The target was a cyclic nucleotide-binding protein from Pseudomonadota.

Target sequence: MADSRIKVVTMESSILNLFRYAENTQTFAAGETIFAEGTPGREMYVVLDGSVDIRVRDKTLDVAGPGGIFGEMALIDSSARSATAIAMEDCTLAPVDEKQFLRMVERNPLFSLNVMQVLADRLRRMDSMLSVG

Starting nanobody, numbered sequentially like the target: QVQLQESGGGLVQAGGSLRLSCAVSGSSYIIDIMDWYRQAPGKQRELVASLFTGGKTDYADSVKGRFTITRDNAKNTVYLQMNSLKPEDTAVYYCHASARPEDLIFGRSYYWGQGTQVTVSS

Predicted starting complex, target first:
Amino acid sequence: MADSRIKVVTMESSILNLFRYAENTQTFAAGETIFAEGTPGREMYVVLDGSVDIRVRDKTLDVAGPGGIFGEMALIDSSARSATAIAMEDCTLAPVDEKQFLRMVERNPLFSLNVMQVLADRLRRMDSMLSVG
Amino acid sequence: QVQLQESGGGLVQAGGSLRLSCAVSGSSYIIDIMDWYRQAPGKQRELVASLFTGGKTDYADSVKGRFTITRDNAKNTVYLQMNSLKPEDTAVYYCHASARPEDLIFGRSYYWGQGTQVTVSS
Repeated sequence: MADSRIKVVTMESSILNLFRYAENTQTFAAGETIFAEGTPGREMYVVLDGSVDIRVRDKTLDVAGPGGIFGEMALIDSSARSATAIAMEDCTLAPVDEKQFLRMVERNPLFSLNVMQVLADRLRRMDSMLSVG
Repeated sequence: QVQLQESGGGLVQAGGSLRLSCAVSGSSYIIDIMDWYRQAPGKQRELVASLFTGGKTDYADSVKGRFTITRDNAKNTVYLQMNSLKPEDTAVYYCHASARPEDLIFGRSYYWGQGTQVTVSS
């Protein structure tokens, strides 16, 4: 049962397809900090390859694999980084600034649904983490 | 639709161990996160342990070093090994899944088990 679902996620039907020909990519080695909680930032990121551990107060909030996004809060409300992002393996990322974000929503409204779902998931998990303490 | 069924709860003496199981059934889904939560009487439900895609795990501070979350993909089952149990660990334990239907790119759905009681006597 493990992987029939994953083998057929085509580039045409995924967020990765929106970045198929991205020219402005950044790479990070396994274990490298992409950004730290509390530091300034103006970009979000889309994971093109690899996986990213997203941490708040040294707890893992989420893991972003290919097609996943992170860093969206600093883009949306111009705040400092709300989490630390660490490459779990060698990663290739696409940075997205405000202008590119707005253009992507215009070209493909489904991108905005992905961002909103990420926010909702993280809100729920933060609420659970606050209950623990 | 994903269905979760917990088992393995019961009464145990302080200092003892239990292993909880969460059997996962259903079709056409991808599980991104498996969690264990617990709720003691009169308390808010709290996150205890998480297993993320890629094998990353995390734990509440109150259980770190004592509890271990694992997965057996062949049995489609997630476990919570609870060692060095304390009376404060007494609670109903719930399995929780954050999952995506395999035919959708976006949107996680959330599924809860019915819970299993763990009682740790002094």

All structures and effects on binding described here were predicted by computation, not observed in experiments.

The first step changed the binder's D to E at position 35 in CDR1 and Y to E at position 110 in CDR3. D35 had formed a salt bridge with target R125, while Y110 had hydrogen-bonded to and rested against target D121 and R124. Predicted binding was much weaker, with no reliable pose. A longer acid may have misaligned the salt bridge, or E110 may have been repelled by D121.

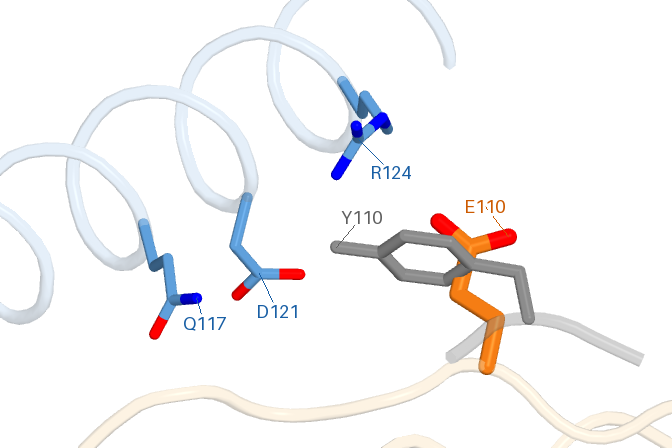
Y to E at position 110 near target Q117, D121 and R124, with the old side chain gray, the new one orange and target residues blue. Dashes in these pictures mark polar contacts in a single prediction; the text goes by what most predictions agree on, which may be fewer bonds.

The starting design next received D to N at position 58 in CDR2 and I to Y at position 105 in CDR3. D58 had lain against target K59 and T60, hydrogen-bonding to the T60 backbone, and I105 had touched target S13 and S14. The pair was predicted to be advantageous and became the current lead. The pose shifted, with N58 keeping the old contacts and Y105 reaching target L16 and G67, although binder R108 lost its salt bridge to target D121. The ring may have filled this surface better, but neither mutation was tried alone.

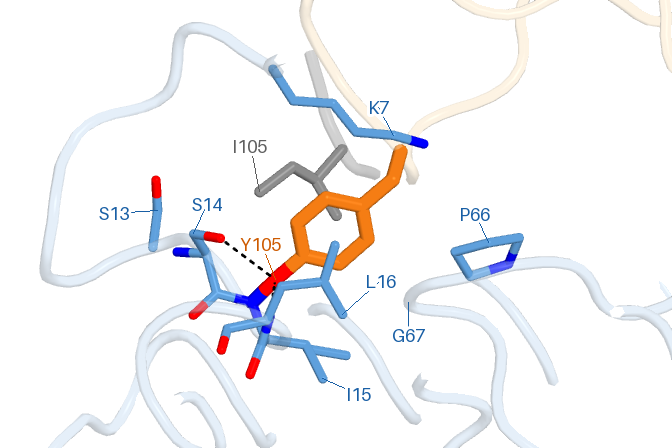
I to Y at position 105, with target S13, S14, L16 and G67.

Step 3 combined T to Y at position 53 in CDR2 with F to Y at position 106 in CDR3. T53 had grazed target V63 and M88, and F106 had contacted target N114. Predicted binding was essentially unchanged, and the current lead was kept. In a shifted pose, Y53 met target S51, V63, G65 and P66, and Y106 added V118, but Y105 left L16. Gains and losses may have cancelled.

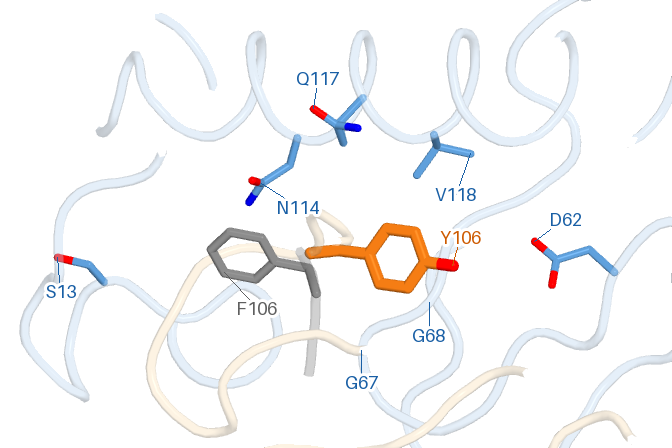
F to Y at position 106, with target N114, Q117 and V118.

S to N at position 50 replaced a CDR2 serine that had hydrogen-bonded to target R125. This mutation was expected to reduce affinity sharply, and no dependable pose emerged. Asparagine can also accept hydrogen bonds, so its greater bulk or different geometry was the likely problem.

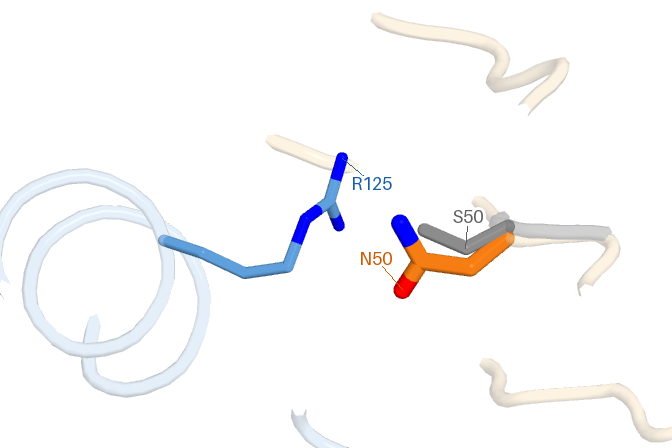
S to N at position 50, with target R125.

Step 5 introduced F to N at position 52 in CDR2 and F to Q at position 106. F52 had covered target T60 through V63 and R125, while F106 had touched target N114. The combination was predicted to be highly damaging and could not be placed with confidence. Smaller, polar amides probably could not replace the packing of one or both rings.

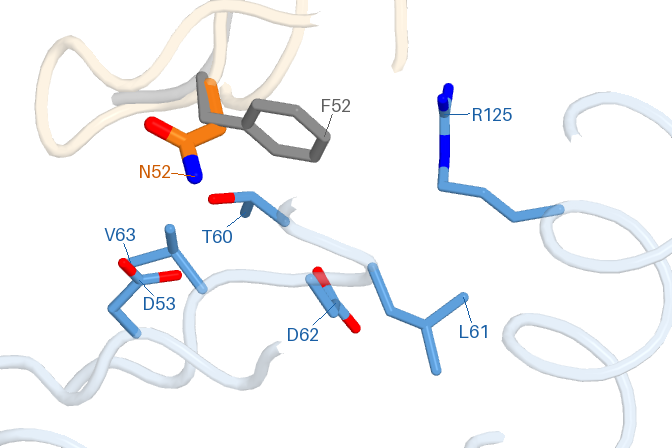
F to N at position 52, with target T60 through V63 and R125.

Y to F at position 59 in CDR2 was then paired with R to D at position 100 in CDR3. Binder Y59 had hydrogen-bonded through its backbone to target K59, and R100 had no stable contact. Much weaker binding was predicted, without a settled pose. The contacts did not explain this, since phenylalanine retains the same backbone.

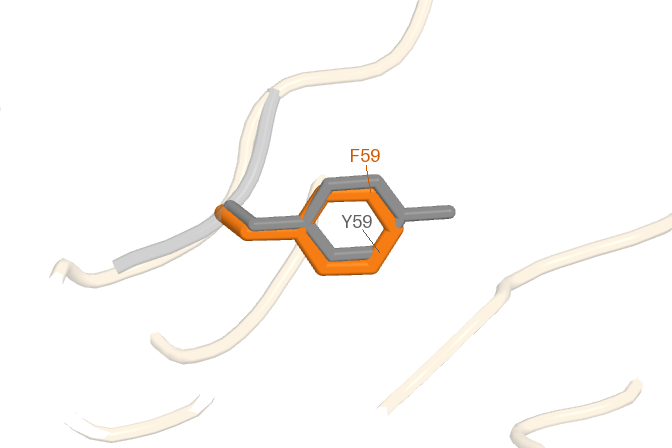
Y to F at position 59 of the binder.

In step 7, K to P at position 56 replaced a CDR2 lysine that had touched target T60 and M88 and formed a salt bridge with D53, while lying near the like-charged R55. The mutation was expected to enhance affinity, and this design became the current lead. P56 nestled against target T60, V63 and M88, and binder R108 regained its bridge to D121, although Y105 lost contact with L16. Removing the repulsion and stiffening the loop may have outweighed the lost ion pair.

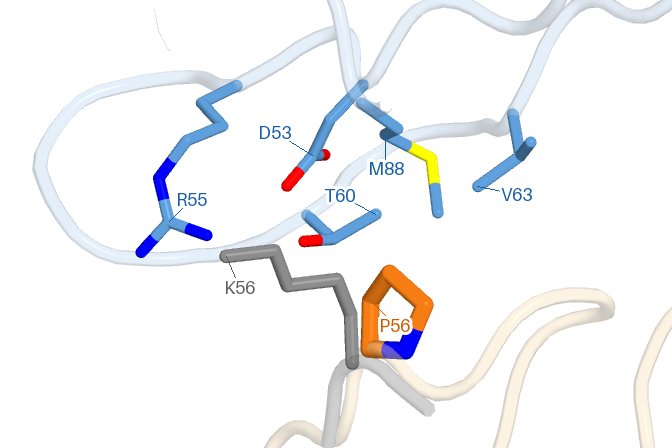
K to P at position 56, with target D53, R55, T60, V63 and M88.

The following step made G to Q at position 54 in CDR2 and Y to F at position 110. G54 had skimmed target M88, and Y110 had hydrogen-bonded to target D121 and R124. Together they were predicted to be very harmful. Q54 leaned on M88, but F110 only brushed Q117, D121 and R124. The missing hydroxyl was a plausible cause, as was giving up a flexible glycine.

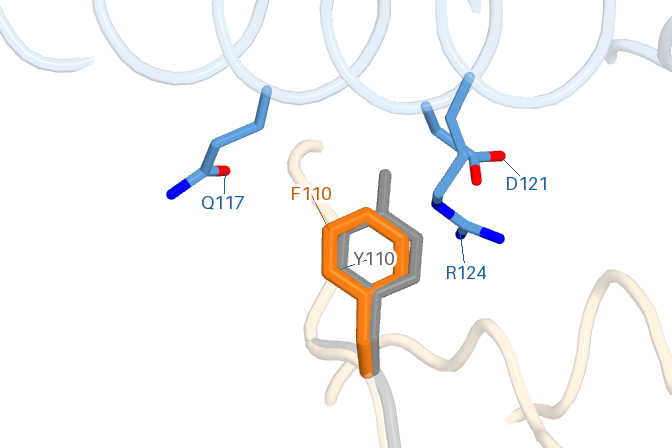
Y to F at position 110, with target Q117, D121 and R124.

Step 9 brought F to M at position 52 and Y to N at position 59. F52 had spanned target T60 through V63 and R125, and binder Y59 had made its backbone hydrogen bond to target K59. Predicted binding became far weaker, and the pose was uncertain. Flexible methionine may have been a poor substitute for a flat ring, though position 59 could also have been responsible.

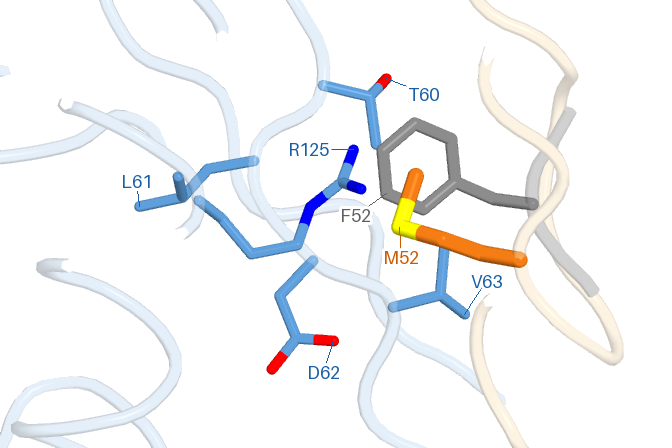
F to M at position 52, with target T60 through V63 and R125.

Next came I to L at position 33 in CDR1 and Y to F at position 105. I33 had rested on target R125, and Y105 now lay against target S14, L110 and N114. These mutations were expected to reduce affinity greatly. L33 still touched R125, although binder F52 no longer did. F105 added target S13, I15 and F111 and a backbone hydrogen bond to N114, so the contacts offered no clear explanation.

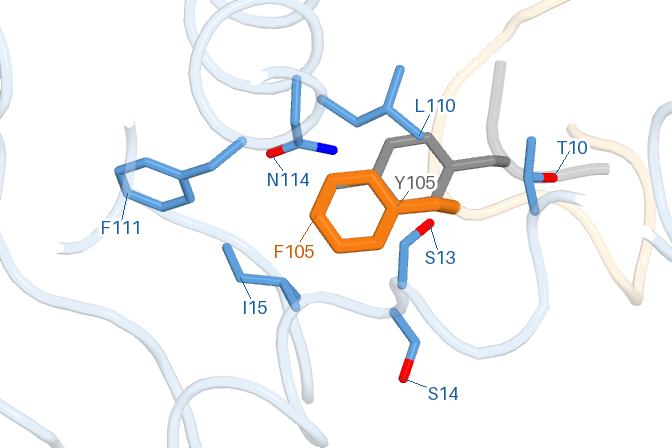
Y to F at position 105, with target S13 through I15, L110, F111 and N114.

P to V at position 56 altered the residue seated on target T60, V63 and M88. Predicted binding was weaker. V56 kept T60 and M88 but missed V63. Binder D61 gained a salt bridge to target K59, while F52 and R108 lost packing against R125 and D121, respectively. Since valine is also uncharged, proline's advantage probably involved its shape or rigidity.

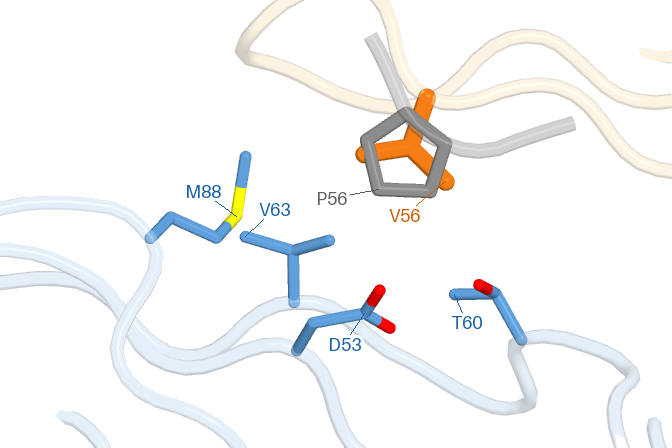
P to V at position 56, with target T60, V63 and M88.

In step 12, L to I at position 104 changed a CDR3 residue that had only grazed target V9, T10 and M11. It was predicted to be tolerated, without benefit, and was not retained. I104 made no lasting contact, suggesting that this position contributed little directly.

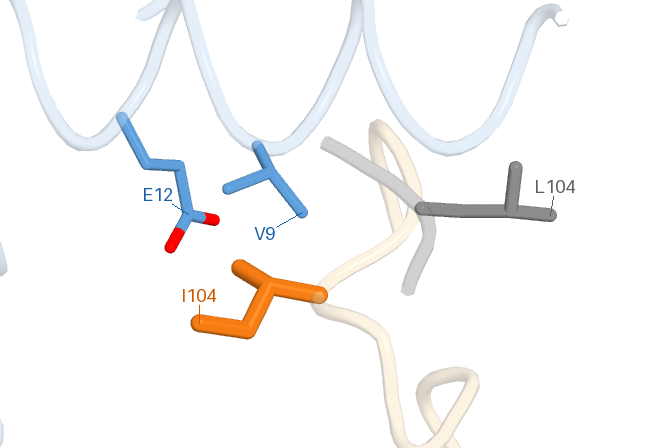
L to I at position 104, with target V9 and E12.

D to Q at position 35 was then combined with D to V at position 103 in CDR3. D35 had been paired with target R125, and D103 had lightly touched target V9 and T10. The prediction was for much weaker binding. V103 reached target V8, but Q35 had no steady partner, and binder S50 lost its hydrogen bond to R125. Disrupted polar contacts around this arginine were the likeliest cause.

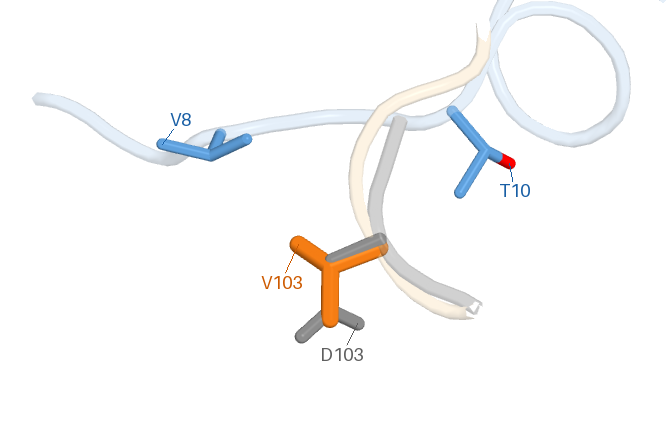
D to V at position 103, with target V8 and T10.

Step 14 made N to I at position 58 and R to L at position 100. N58 had contacted target K59 and hydrogen-bonded to the T60 backbone, and in the current lead R100 formed a salt bridge with target E12. The pair was predicted to be severely damaging and yielded no credible pose. Hydrocarbon side chains could form neither polar interaction, and either loss may have mattered.

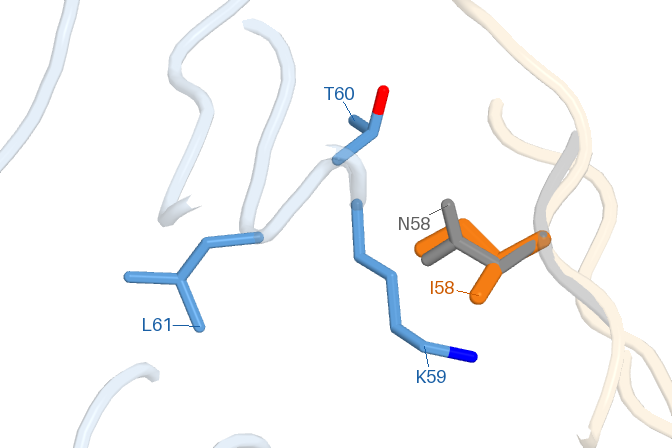
N to I at position 58, with target K59, T60 and L61.

G to Y at position 54 accompanied Y to N at position 110. G54 had made slight contact with target M88, while Y110 had bonded to target D121 and R124. This step was predicted to be harmful. The pose moved, placing Y54 on target S51, V63 and M88, while N110 made no stable contact and binder R108 let go of D121. Asparagine was probably too short to stand in for tyrosine.

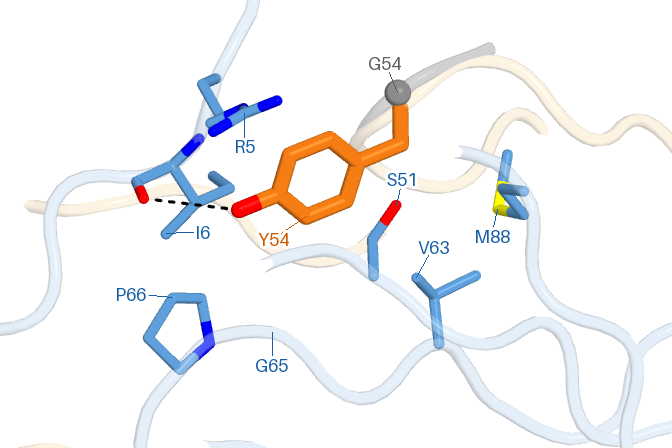
G to Y at position 54, with target S51, V63 and M88.

Step 16 joined D to G at position 103 with L to I at position 104. The old residues had only glancing contacts, both with target V9 and T10, and L104 also with M11. Predicted binding was stronger, making this the current lead. Neither new residue held a target contact, but in a shifted pose Y105 gained target P66 and F106 gained I15 and V118, while R108 lost its bridge to D121. Because I104 alone had been neutral, the glycine, perhaps together with it, probably let the loop seat its rings better.

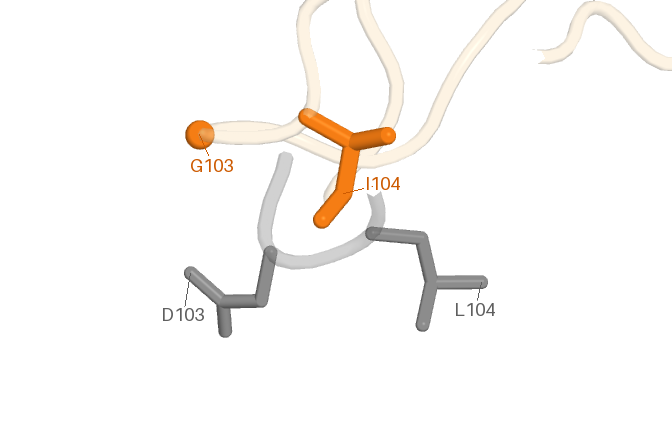
D to G at position 103 and L to I at position 104 of the binder.

This design was the best overall. It carried P56, N58, G103, I104 and Y105, had a confidently modelled interface, and was predicted to bind much more strongly than the starting nanobody.

Final sequence: QVQLQESGGGLVQAGGSLRLSCAVSGSSYIIDIMDWYRQAPGKQRELVASLFTGGPTNYADSVKGRFTITRDNAKNTVYLQMNSLKPEDTAVYYCHASARPEGIYFGRSYYWGQGTQVTVSS

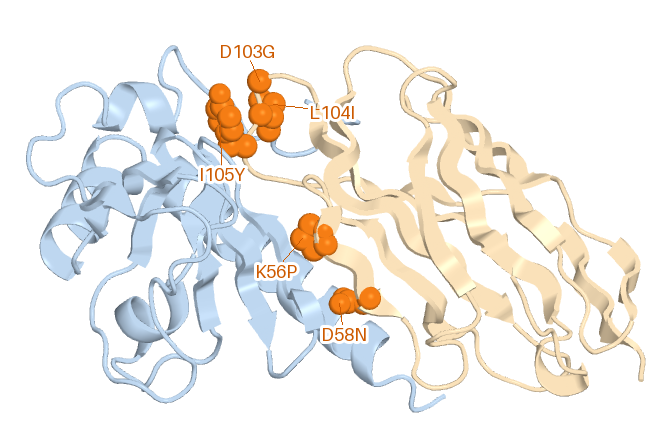
The final complex, with the target pale blue, the binder pale orange and the mutated side chains as orange spheres.

For this target, the predictions favored surrounding its R125 with a short acid at binder position 35, a small hydroxyl at 50 and isoleucine at 33, with framework Y37 and L47 meeting target S128. Along the target's K59 to V63 stretch, they favored an aromatic ring at binder position 52, proline at 56, a small hydrogen-bonding residue at 58 and a backbone hydrogen bond from Y59. In CDR3, they favored glycine at 103, aromatic residues at 105 and 106 over the patch including target I15, L16, P66 and V118, arginine at 108 paired with target D62, and tyrosine at 110 against target D121 and R124.

The mutations most clearly disfavored were asparagine at binder position 50 and valine in place of proline at 56. Every replacement of D35, F52, Y59, R100 or Y110 also came with weaker predicted binding, though always alongside another mutation. Additional contacts alone were no assurance of stronger predicted binding.